# Mutations of a minibinder against a gamma carbonic anhydrase family protein

The target was a bacterial gamma carbonic anhydrase family protein.

Target sequence: MDYEIDGQRPQVDDEAFVAPTAALVADVRVGPGASVWFGAVARGDGDTITLGARSNLQDNAVIHADPGFPATIGQDVTIGHGAIVHGCTIGDRVLVGMGAAVMNGAVVGEDTLIGAGTLISEGVQIPPRSLVVGVPGKVRRELTDDEVAKIAGNAARYVERGVQYRAGVRIVERG

Starting minibinder sequence: GNEEEAEKAAALFQSGDMEEEEFVDYLFFFISIEDDPERQRYYIDLFLKYSKDEEAREFIERFRRR

In silico complex, binder last:
Amino acid sequence: MDYEIDGQRPQVDDEAFVAPTAALVADVRVGPGASVWFGAVARGDGDTITLGARSNLQDNAVIHADPGFPATIGQDVTIGHGAIVHGCTIGDRVLVGMGAAVMNGAVVGEDTLIGAGTLISEGVQIPPRSLVVGVPGKVRRELTDDEVAKIAGNAARYVERGVQYRAGVRIVERG
Amino acid sequence: GNEEEAEKAAALFQSGDMEEEEFVDYLFFFISIEDDPERQRYYIDLFLKYSKDEEAREFIERFRRR
């Protein structure tokens, strides 16, 4: 559902998929081919949230933006189940693993994988093409070309799934 | 596919041709990109079998319960 407050409402591209149980609040901008999945929340009441083209915000994932900390997510990004993206900048073709958290002012370089459950602390700068794991997150190594391709492939699969769901998902009564 | 790559990495590790840290980082990658619960569980179980990093093991254990 889309929610308006203080005269601000979400702007969702016609080619995006937004699940019926997702919540988009205030200044949220969802790009073409992007998808927002079941139980996900994007609340842009403090600053602008941008989910770039072909990017996905998976089940129960959360984006929030504090005043002065816009959440800017690039193109072809995957934000895994239950992840928290909070007032930060995510480069293109990044995968934020399930249950990970990326905090205010952090910058994640393109073609990076933030491992499942990893914490990226406030203001941390992650170089492009990184494998980052842990609490707190530490750069373990550079990703290979094949690994970068797999991240892009994941985003592409979600574009296809978003098209499928936009065309065919329906609410059914439980008998 | 990814399972075949993980099995190849496991074989390299078991033969001594891949260091434990490299193998474990490889498994973190697969755990993180995997969307299929059955395949994700496979990688998690494999990680827990071979990892000796107690902090990382405790961390991954939380995902198995979720």
């Amino acid at each position: 559902m889309d929610y308006e407050i203080d005269g601000q409402r979400p702007q969702v591209d016609d080619e995006a998929f937004v699940a019926p149980t997702a919540a988009l609040v205030a200044d949220v901008r969802v790009g073409p081919g992007a998808s927002v999945w079941f139980g996900a929340v994007a609340r842009g009441d403090g600053d602008t949230i941008t989910l770039g083209a072909r990017s996905n915000l998976q089940d129960n994932a959360v984006i929030h933006a504090d005043p002065g900390f816009p959440a800017t997510i690039g193109q072809d990004v995957t934000i895994g189940h239950g992840a928290i993206v909070h007032g930060c900048t995510i480069g293109d073709r990044v995968l934020v693993g399930m249950g990970a958290a990326v905090m205010n002012g952090a910058v994640v370089g393109e073609d990076t994988l933030i491992g499942a459950g990893t914490l990226i602390s406030e203001g941390v700068q992650i170089p492009p093409r990184s494998l980052v794991v842990g609490v707190p997150g530490k750069v373990r190594r550079e990703l290979t070309d094949d690994e970068v391709a797999k991240i892009a492939g994941n985003a592409a699969r979600y574009v296809e799934r978003g098209v499928q769901y936009r065309a065919g998902v329906r609410i059914v009564e439980r008998g | 596919g990814n399972e075949e790559e993980a099995e190849k990495a496991a074989a390299l590790f078991q033969s001594g041709d891949m260091e434990e840290e490299e193998f474990v980082d490889y498994l973190f990658f697969f755990i993180s990109i995997e969307d299929d619960p059955e395949r994700q569980r496979y990688y998690i179980d494999l990680f827990l079998k071979y990892s000796k990093d107690e902090e990382a093991r405790e961390f991954i254990e939380r995902f198995r319960r979720r």

Every statement about binding was inferred from computed structures, and nothing was measured.

## Phe29Lys

The Phe29Lys mutant was predicted to bind far worse than the starting design. Phe29, in binder helix 2, had rested against the target's Leu113, Leu143, Ile151, Glu147 and Lys150, whereas the mutant could not be placed reliably on the target. A charged, flexible side chain probably suited the nonpolar part of this patch poorly. Phe29 was kept.

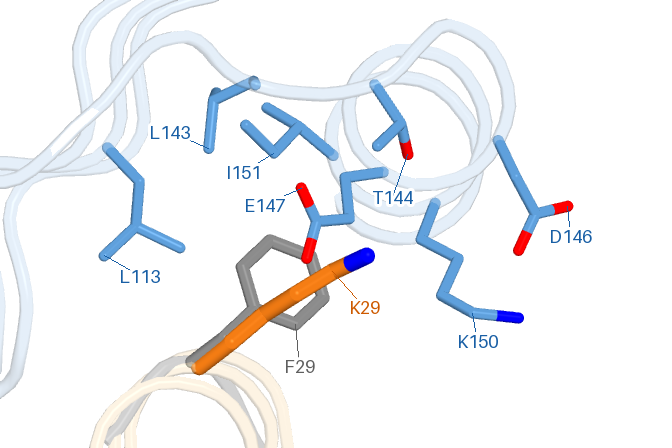
Phe29Lys laid onto the earlier design's pose, with the old side chain gray, the new one orange and target residues, including Leu113, Leu143 and Ile151, blue. These views use one predicted model apiece and draw its polar contacts as dashes; only those that persist from model to model count as bonds in the text.

## Glu5Gln

Glu5Gln, in helix 1, left predicted binding about the same and was not adopted. The glutamate had formed a salt bridge with target Lys150 but also lay near the negatively charged target Asp146, while glutamine only grazed both. Removing the charge may have cancelled an attraction and a repulsion together.

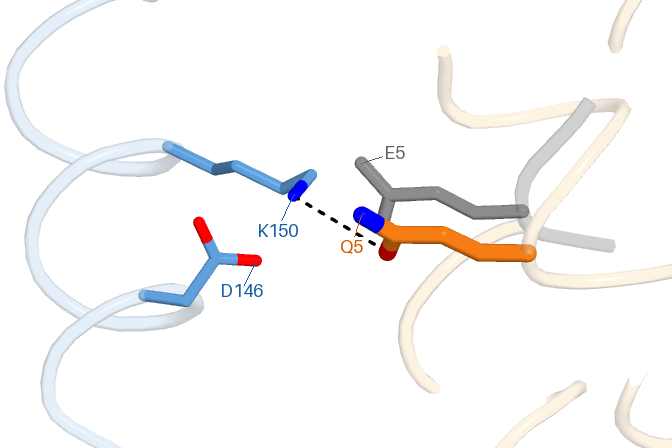
Glu5Gln beside target Asp146 and Lys150.

## Phe59His

With Phe59His in helix 4, the design was predicted to bind better. Phenylalanine had leaned on target Gly117 and Val135. Histidine lay against target Gly117, Val133 and Gly134 and formed a hydrogen bond to the backbone of target Ala116. The gain plausibly came from keeping a flat ring while adding a nitrogen able to pair with exposed backbone. Elsewhere, binder Arg66 gained a hydrogen bond to the backbone of target Gly99, and binder Phe63 lost contact with target Gly117. This mutant became the best design so far.

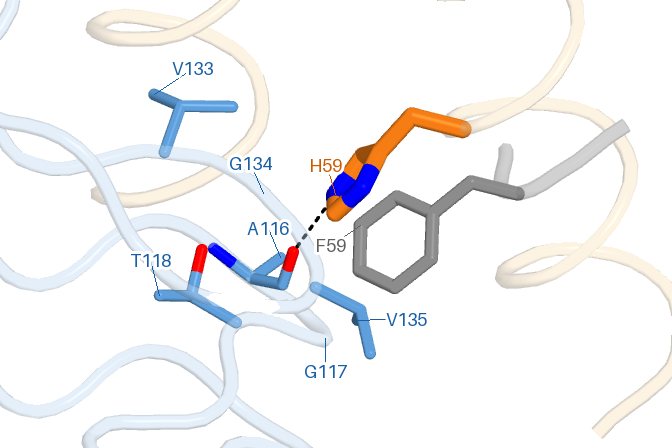
Phe59His among target Ala116, Gly117, Val133, Gly134 and Val135.

## Glu5Asp, Asp25Glu and Phe29Met

Combining Glu5Asp, Asp25Glu and Phe29Met made predicted binding far worse, and none was retained. In helix 2, Asp25 had formed a salt bridge with target Arg140 and touched target Leu131 and Arg141. Both acid exchanges preserved charge but altered reach, while methionine removed the ring that had covered target Leu113 and Ile151. No dependable complex emerged, and the loss could not be assigned to one mutation.

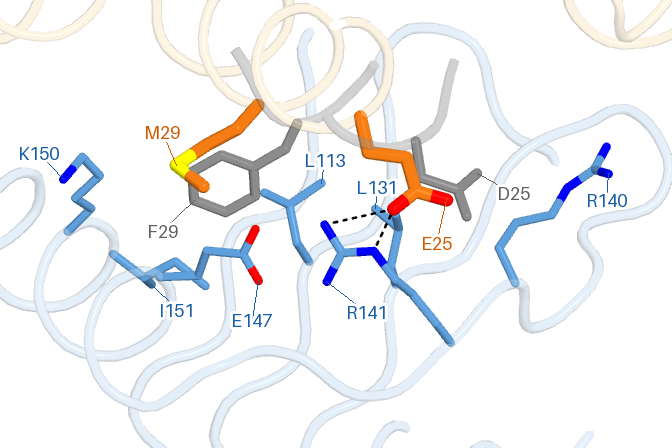
Phe29Met and Asp25Glu with target Leu113, Leu131, Arg140, Arg141 and Ile151.

## Asp25Lys

On its own, Asp25Lys gave a mutant predicted to bind far worse. It replaced the acidic partner of target Arg140 with a positive charge, also close to target Arg141. Repulsion was the likely cause, although the mutant's placement was too uncertain to show it. The aspartate stayed.

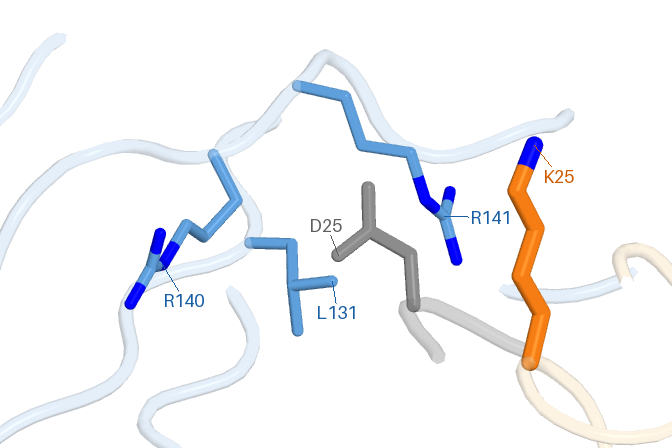
Asp25Lys near target Leu131, Arg140 and Arg141.

## Ser32His

Predicted binding fell sharply with Ser32His, in helix 2, and the mutation was dropped. Serine had fitted against target Leu113 and Gly115 while hydrogen bonding to the backbone of target Ala116. The mutant had no well-defined bound position, which suggested that a ring was too bulky for so close an approach to the target's main chain.

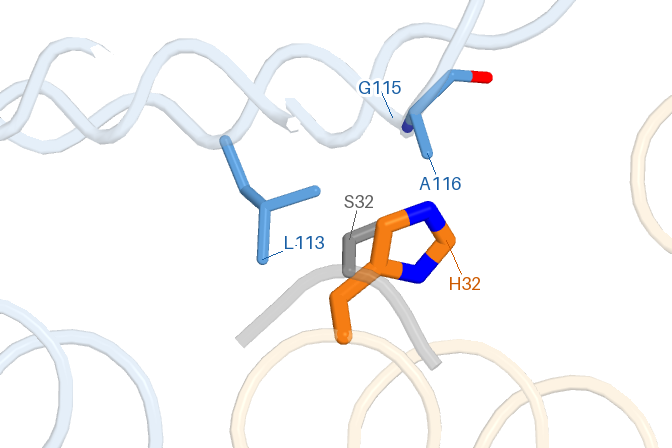
Ser32His with target Leu113, Gly115 and Ala116.

## Phe28Glu, Asp35Tyr and Arg66Thr

The mutant carrying Phe28Glu, Asp35Tyr and Arg66Thr was predicted to bind much worse and was discarded. Phe28, in helix 2, had covered target Val133. The loop residue Asp35 had made hydrogen bonds to target His81 and Tyr158 and a salt bridge with target Arg161, and the terminal Arg66 had reached target Gly99. Placing a charge against valine, removing an acid or shortening the last side chain could each have hurt, but no trustworthy complex was available to distinguish them.

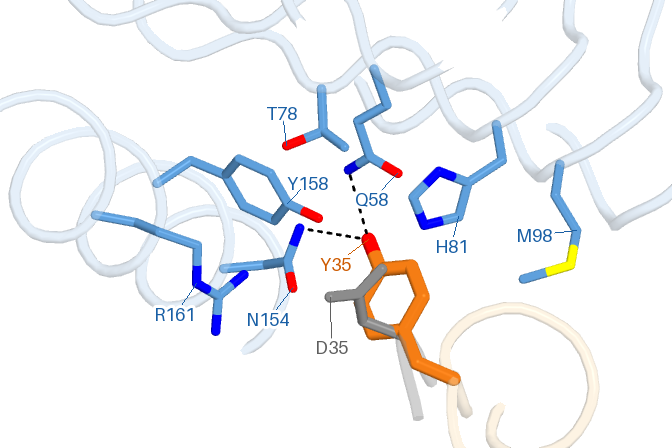
Asp35Tyr among target residues including His81, Tyr158 and Arg161.

## Asn2Tyr, Gln40Ile and Phe63Leu

Together, Asn2Tyr, Gln40Ile and Phe63Leu yielded a mutant predicted to bind better. Near the binder's N-terminus, Tyr2 lay against target Lys150, where asparagine had made a hydrogen bond. Ile40, in helix 3, kept the contact with target Met98 but made it more hydrophobic. In helix 4, Leu63 touched target Ala116, whereas phenylalanine had also reached Met98. Better matching of nonpolar surfaces may have helped, though no single mutation could be credited. All three joined His59 in the best design so far.

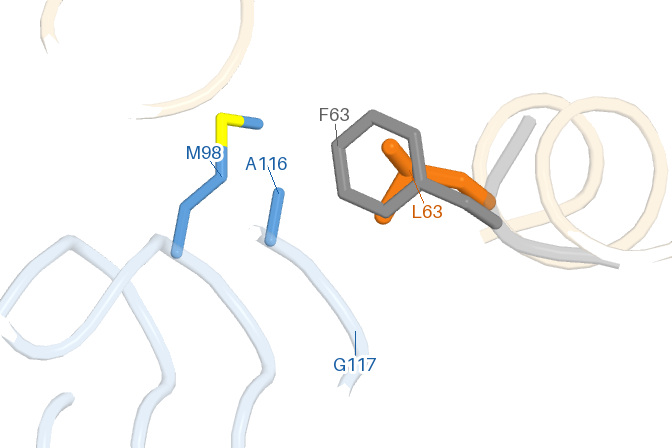
Phe63Leu beside target Met98, Ala116 and Gly117.

## Glu20Asp, Phe28Leu and Leu63Phe

Far worse binding was predicted for Glu20Asp, Phe28Leu and Leu63Phe, which were set aside. Glu20, in helix 2, had made no lasting contact, while Phe28 and Leu63 had met target Val133 and Ala116, respectively. The two hydrophobic exchanges were therefore the likelier causes, but the mutant's binding mode was unresolved, and Phe63 had been tolerated in earlier designs.

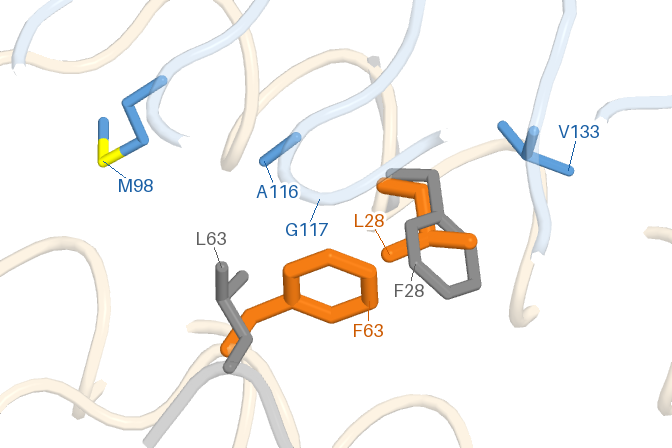
Leu63Phe and Phe28Leu with target Met98, Ala116, Gly117 and Val133.

## Phe28Leu, Tyr43Phe and Arg62Asp

When Phe28Leu came with Tyr43Phe and Arg62Asp, the design was again predicted to bind far worse, and all three were rejected. Leu28 still met target Val133 and also reached target Arg140. Position 43, in helix 3, had no persistent contact with either side chain, and position 62, in helix 4, lost only a glancing touch on target Val135. These small differences did not explain so large a decline.

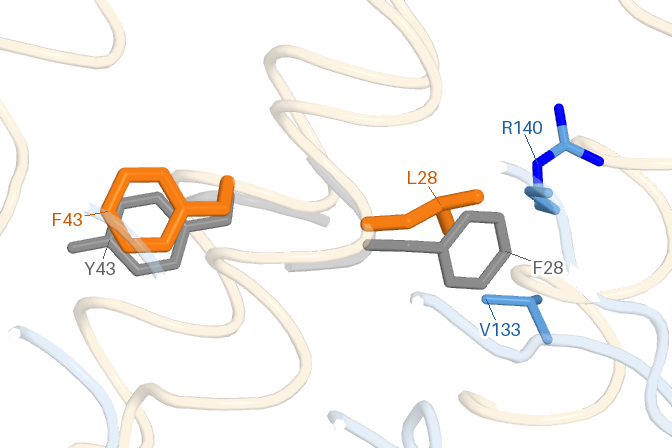
Phe28Leu and Tyr43Phe with target Val133 and Arg140.

## Phe28Leu, Ile33Met and His59Tyr

The Phe28Leu, Ile33Met and His59Tyr mutant was predicted to bind worse and was not carried forward. Leu28 stayed on target Val133. In helix 2, Met33 kept isoleucine's contacts with target Leu95, Lys150 and Ile151 and added Leu113. Tyr59 preserved the hydrogen bond to target Ala116, although its ring left target Gly117. Elsewhere, binder Asp53 gained a salt bridge with target Arg140, but binder Asp35 lost its hydrogen bond to target Tyr158 and its salt bridge with target Arg161. Those losses may have outweighed the additions.

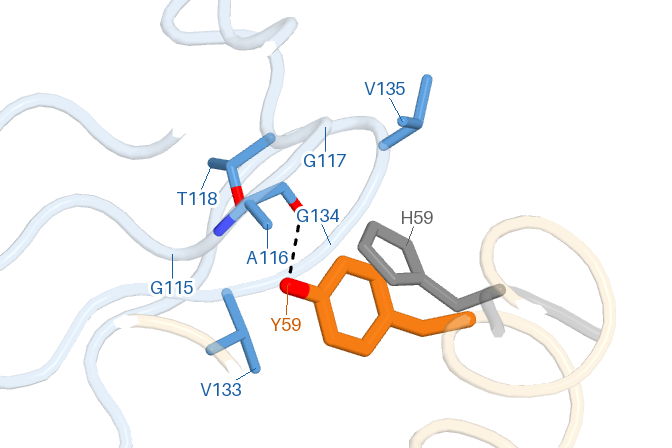
His59Tyr among target Ala116, Gly117, Val133 and Gly134.

## Arg66Lys

Arg66Lys made little difference to predicted binding, so arginine remained at the C-terminus. Lysine kept the positive charge but gave up the hydrogen bond to the backbone of target Gly99 and found no regular partner. That bond, at a probably mobile chain end, appeared to contribute little.

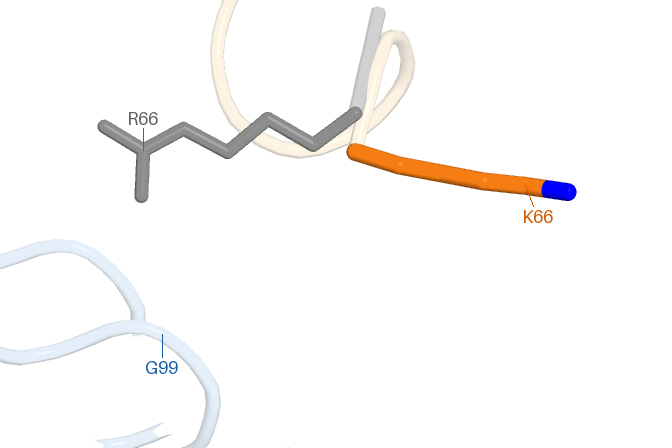
Arg66Lys near target Gly99.

## Ile33Met, Ile40Arg and Leu63Phe

Introducing Ile33Met, Ile40Arg and Leu63Phe worsened predicted binding, and the best design so far was unchanged. Met33 again added target Leu113, Arg40 remained against target Met98, and Phe63 touched target Met98 as well as Ala116. Broader contact thus did not ensure improvement. A charge beside the target's methionine, or greater flexibility at binder position 33, might have been costly, but neither was tested alone.

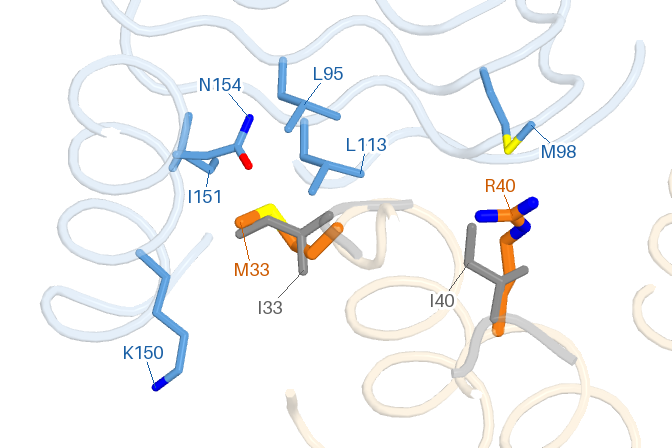
Ile33Met and Ile40Arg with target Leu95, Met98, Leu113, Lys150 and Ile151.

## Phe29Trp

The single mutant Phe29Trp was predicted to bind far worse. Tryptophan touched the same target residues as phenylalanine, including Leu113, Leu143 and Ile151, but binder Glu5 no longer paired with target Lys150 or approached target Asp146. Since neutralizing Glu5 had mattered little, a poor fit of the larger ring seemed a better explanation than the lost salt bridge. Phenylalanine was retained.

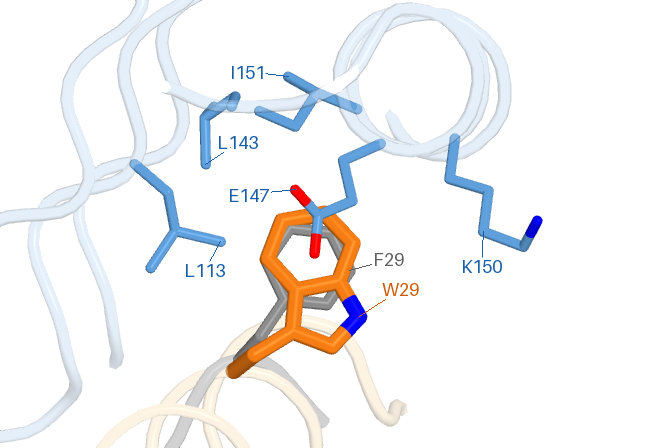
Phe29Trp against target Leu113, Leu143, Glu147, Lys150 and Ile151.

## Pro37Ala

With Pro37Ala, in helix 3, the design was predicted to bind about as well as before, and the mutation was not kept. Neither residue made sustained contact with the target, and proline's backbone restraint was apparently dispensable here.

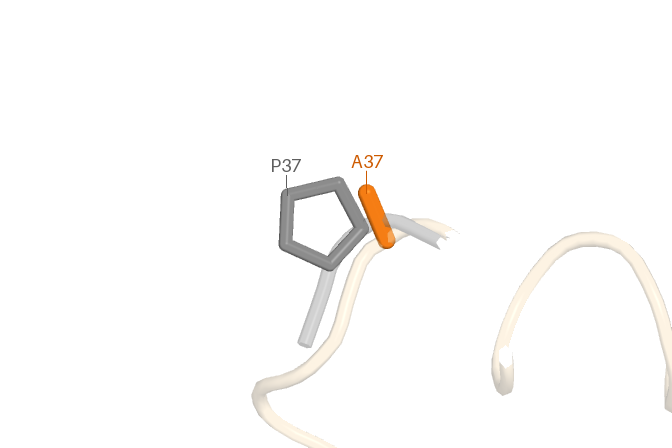
Pro37Ala, with no target residue close enough to be drawn.

## Glu21Trp, His59Asn and Arg62Ile

A large drop in predicted binding followed Glu21Trp, His59Asn and Arg62Ile, which were discarded. Position 21, in helix 2, only brushed target Arg140 before and after, and Ile62 lost a faint contact with target Val135. The clearest change was at Asn59, which lacked the hydrogen bond to target Ala116, left target Gly117 and merely skimmed target Gly134. Asparagine may have been too small to replace the ring, although its effect was not isolated.

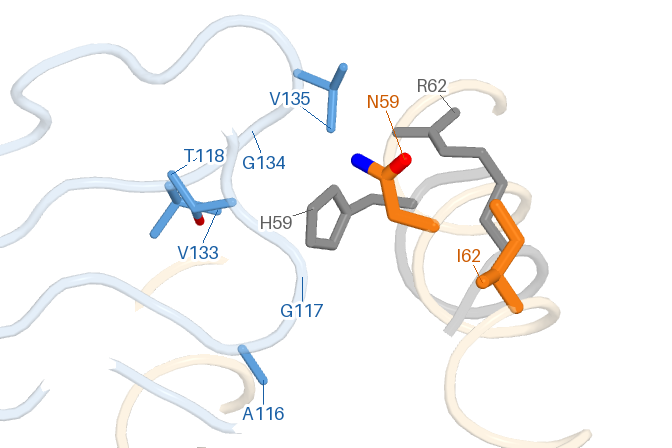
His59Asn and Arg62Ile with target Ala116, Gly117, Gly134 and Val135.

## Glu5Ser, Phe29Met and Asp35Ser

Glu5Ser, Phe29Met and Asp35Ser produced a mutant predicted to bind far worse, and none was adopted. The serines removed the charges that had paired with target Lys150 and Arg161, and methionine replaced the ring on the patch around target Leu113. No credible bound arrangement was found. Given the neutral result for Glu5Gln, positions 29 and 35 were the more probable sources of the loss.

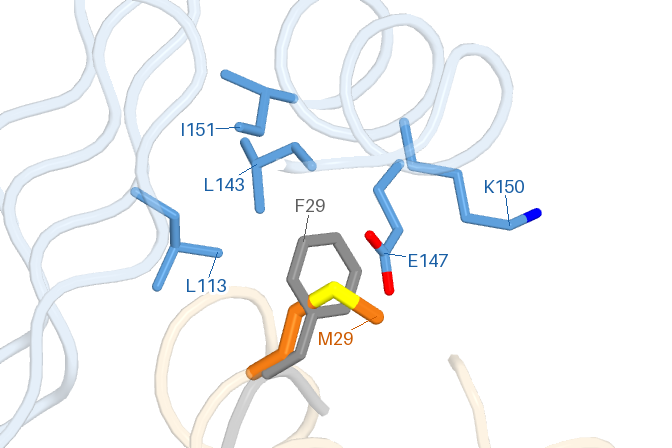
Phe29Met beside target Leu113, Leu143, Glu147, Lys150 and Ile151.

## Tyr2Met, Ile33Met and Asp35Arg

Worse binding was predicted for Tyr2Met, Ile33Met and Asp35Arg, so they were not retained. Met2 stayed against target Lys150, and Met33 once more reached target Leu113. Arg35 gave up aspartate's interactions with target Tyr158 and Arg161 and settled against target Arg157, bringing positive charges together. This charge reversal was a plausible cause, although the other mutants containing Met33 had also fared worse.

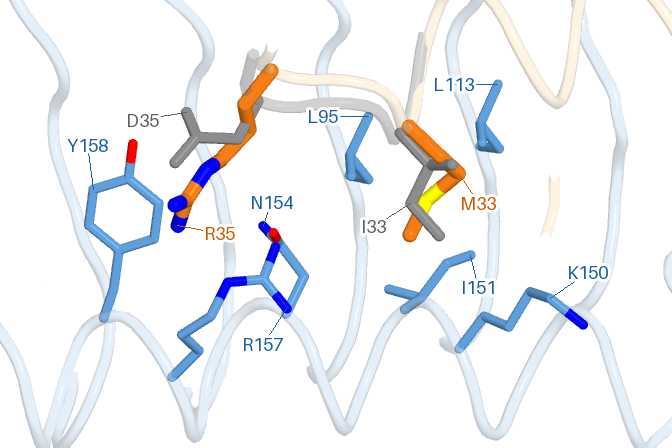
Ile33Met and Asp35Arg with target Leu95, Leu113, Ile151, Arg157 and Tyr158.

## The design with Asn2Tyr, Gln40Ile, Phe59His and Phe63Leu

The best design overall carried Asn2Tyr, Gln40Ile, Phe59His and Phe63Leu. It was predicted to bind far better than the starting design, and its interface was modelled with confidence.

Final sequence: GYEEEAEKAAALFQSGDMEEEEFVDYLFFFISIEDDPERIRYYIDLFLKYSKDEEAREHIERLRRR

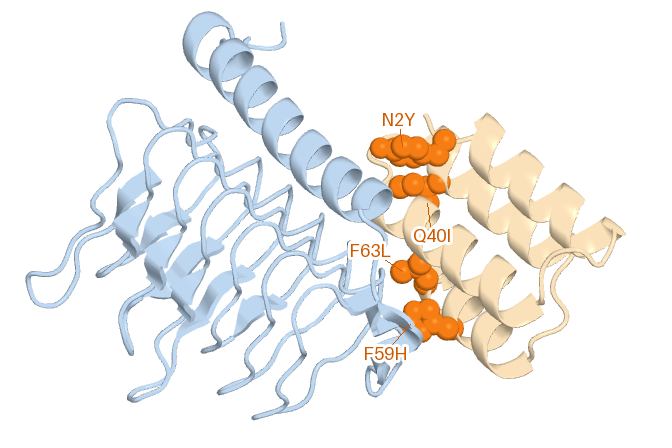
The whole final complex, with the target pale blue, the binder pale orange and side chains that differ from the start as orange spheres.

The predictions favored an interface built around binder helix 2. Single mutations supported phenylalanine at position 29 against target Leu113, Leu143 and Ile151, an aspartate at 25 facing target Arg140 and Arg141, and a small hydrogen-bonding serine at 32 beside target Ala116. In helix 4, they supported histidine at 59, a compact ring able to bond to the same target residue's backbone.

Combined mutations pointed more tentatively to binder Phe28 on target Val133, binder Ile33 on target Leu95 and Ile151, and binder Asp35 paired with target Tyr158 and Arg161. The binder's Tyr2, Ile40 and Leu63 were favored as a group, offering nonpolar surface to target Lys150, Met98 and Ala116, respectively. Binder positions 5, 37 and 66 tolerated the single mutations tried.

The predictions argued against positive charge at binder positions 25 and 29, and probably 35, against bulk at 32, and against a larger ring at 29. They favored side chains matched in size and charge to the target surface over those that simply touched more of it.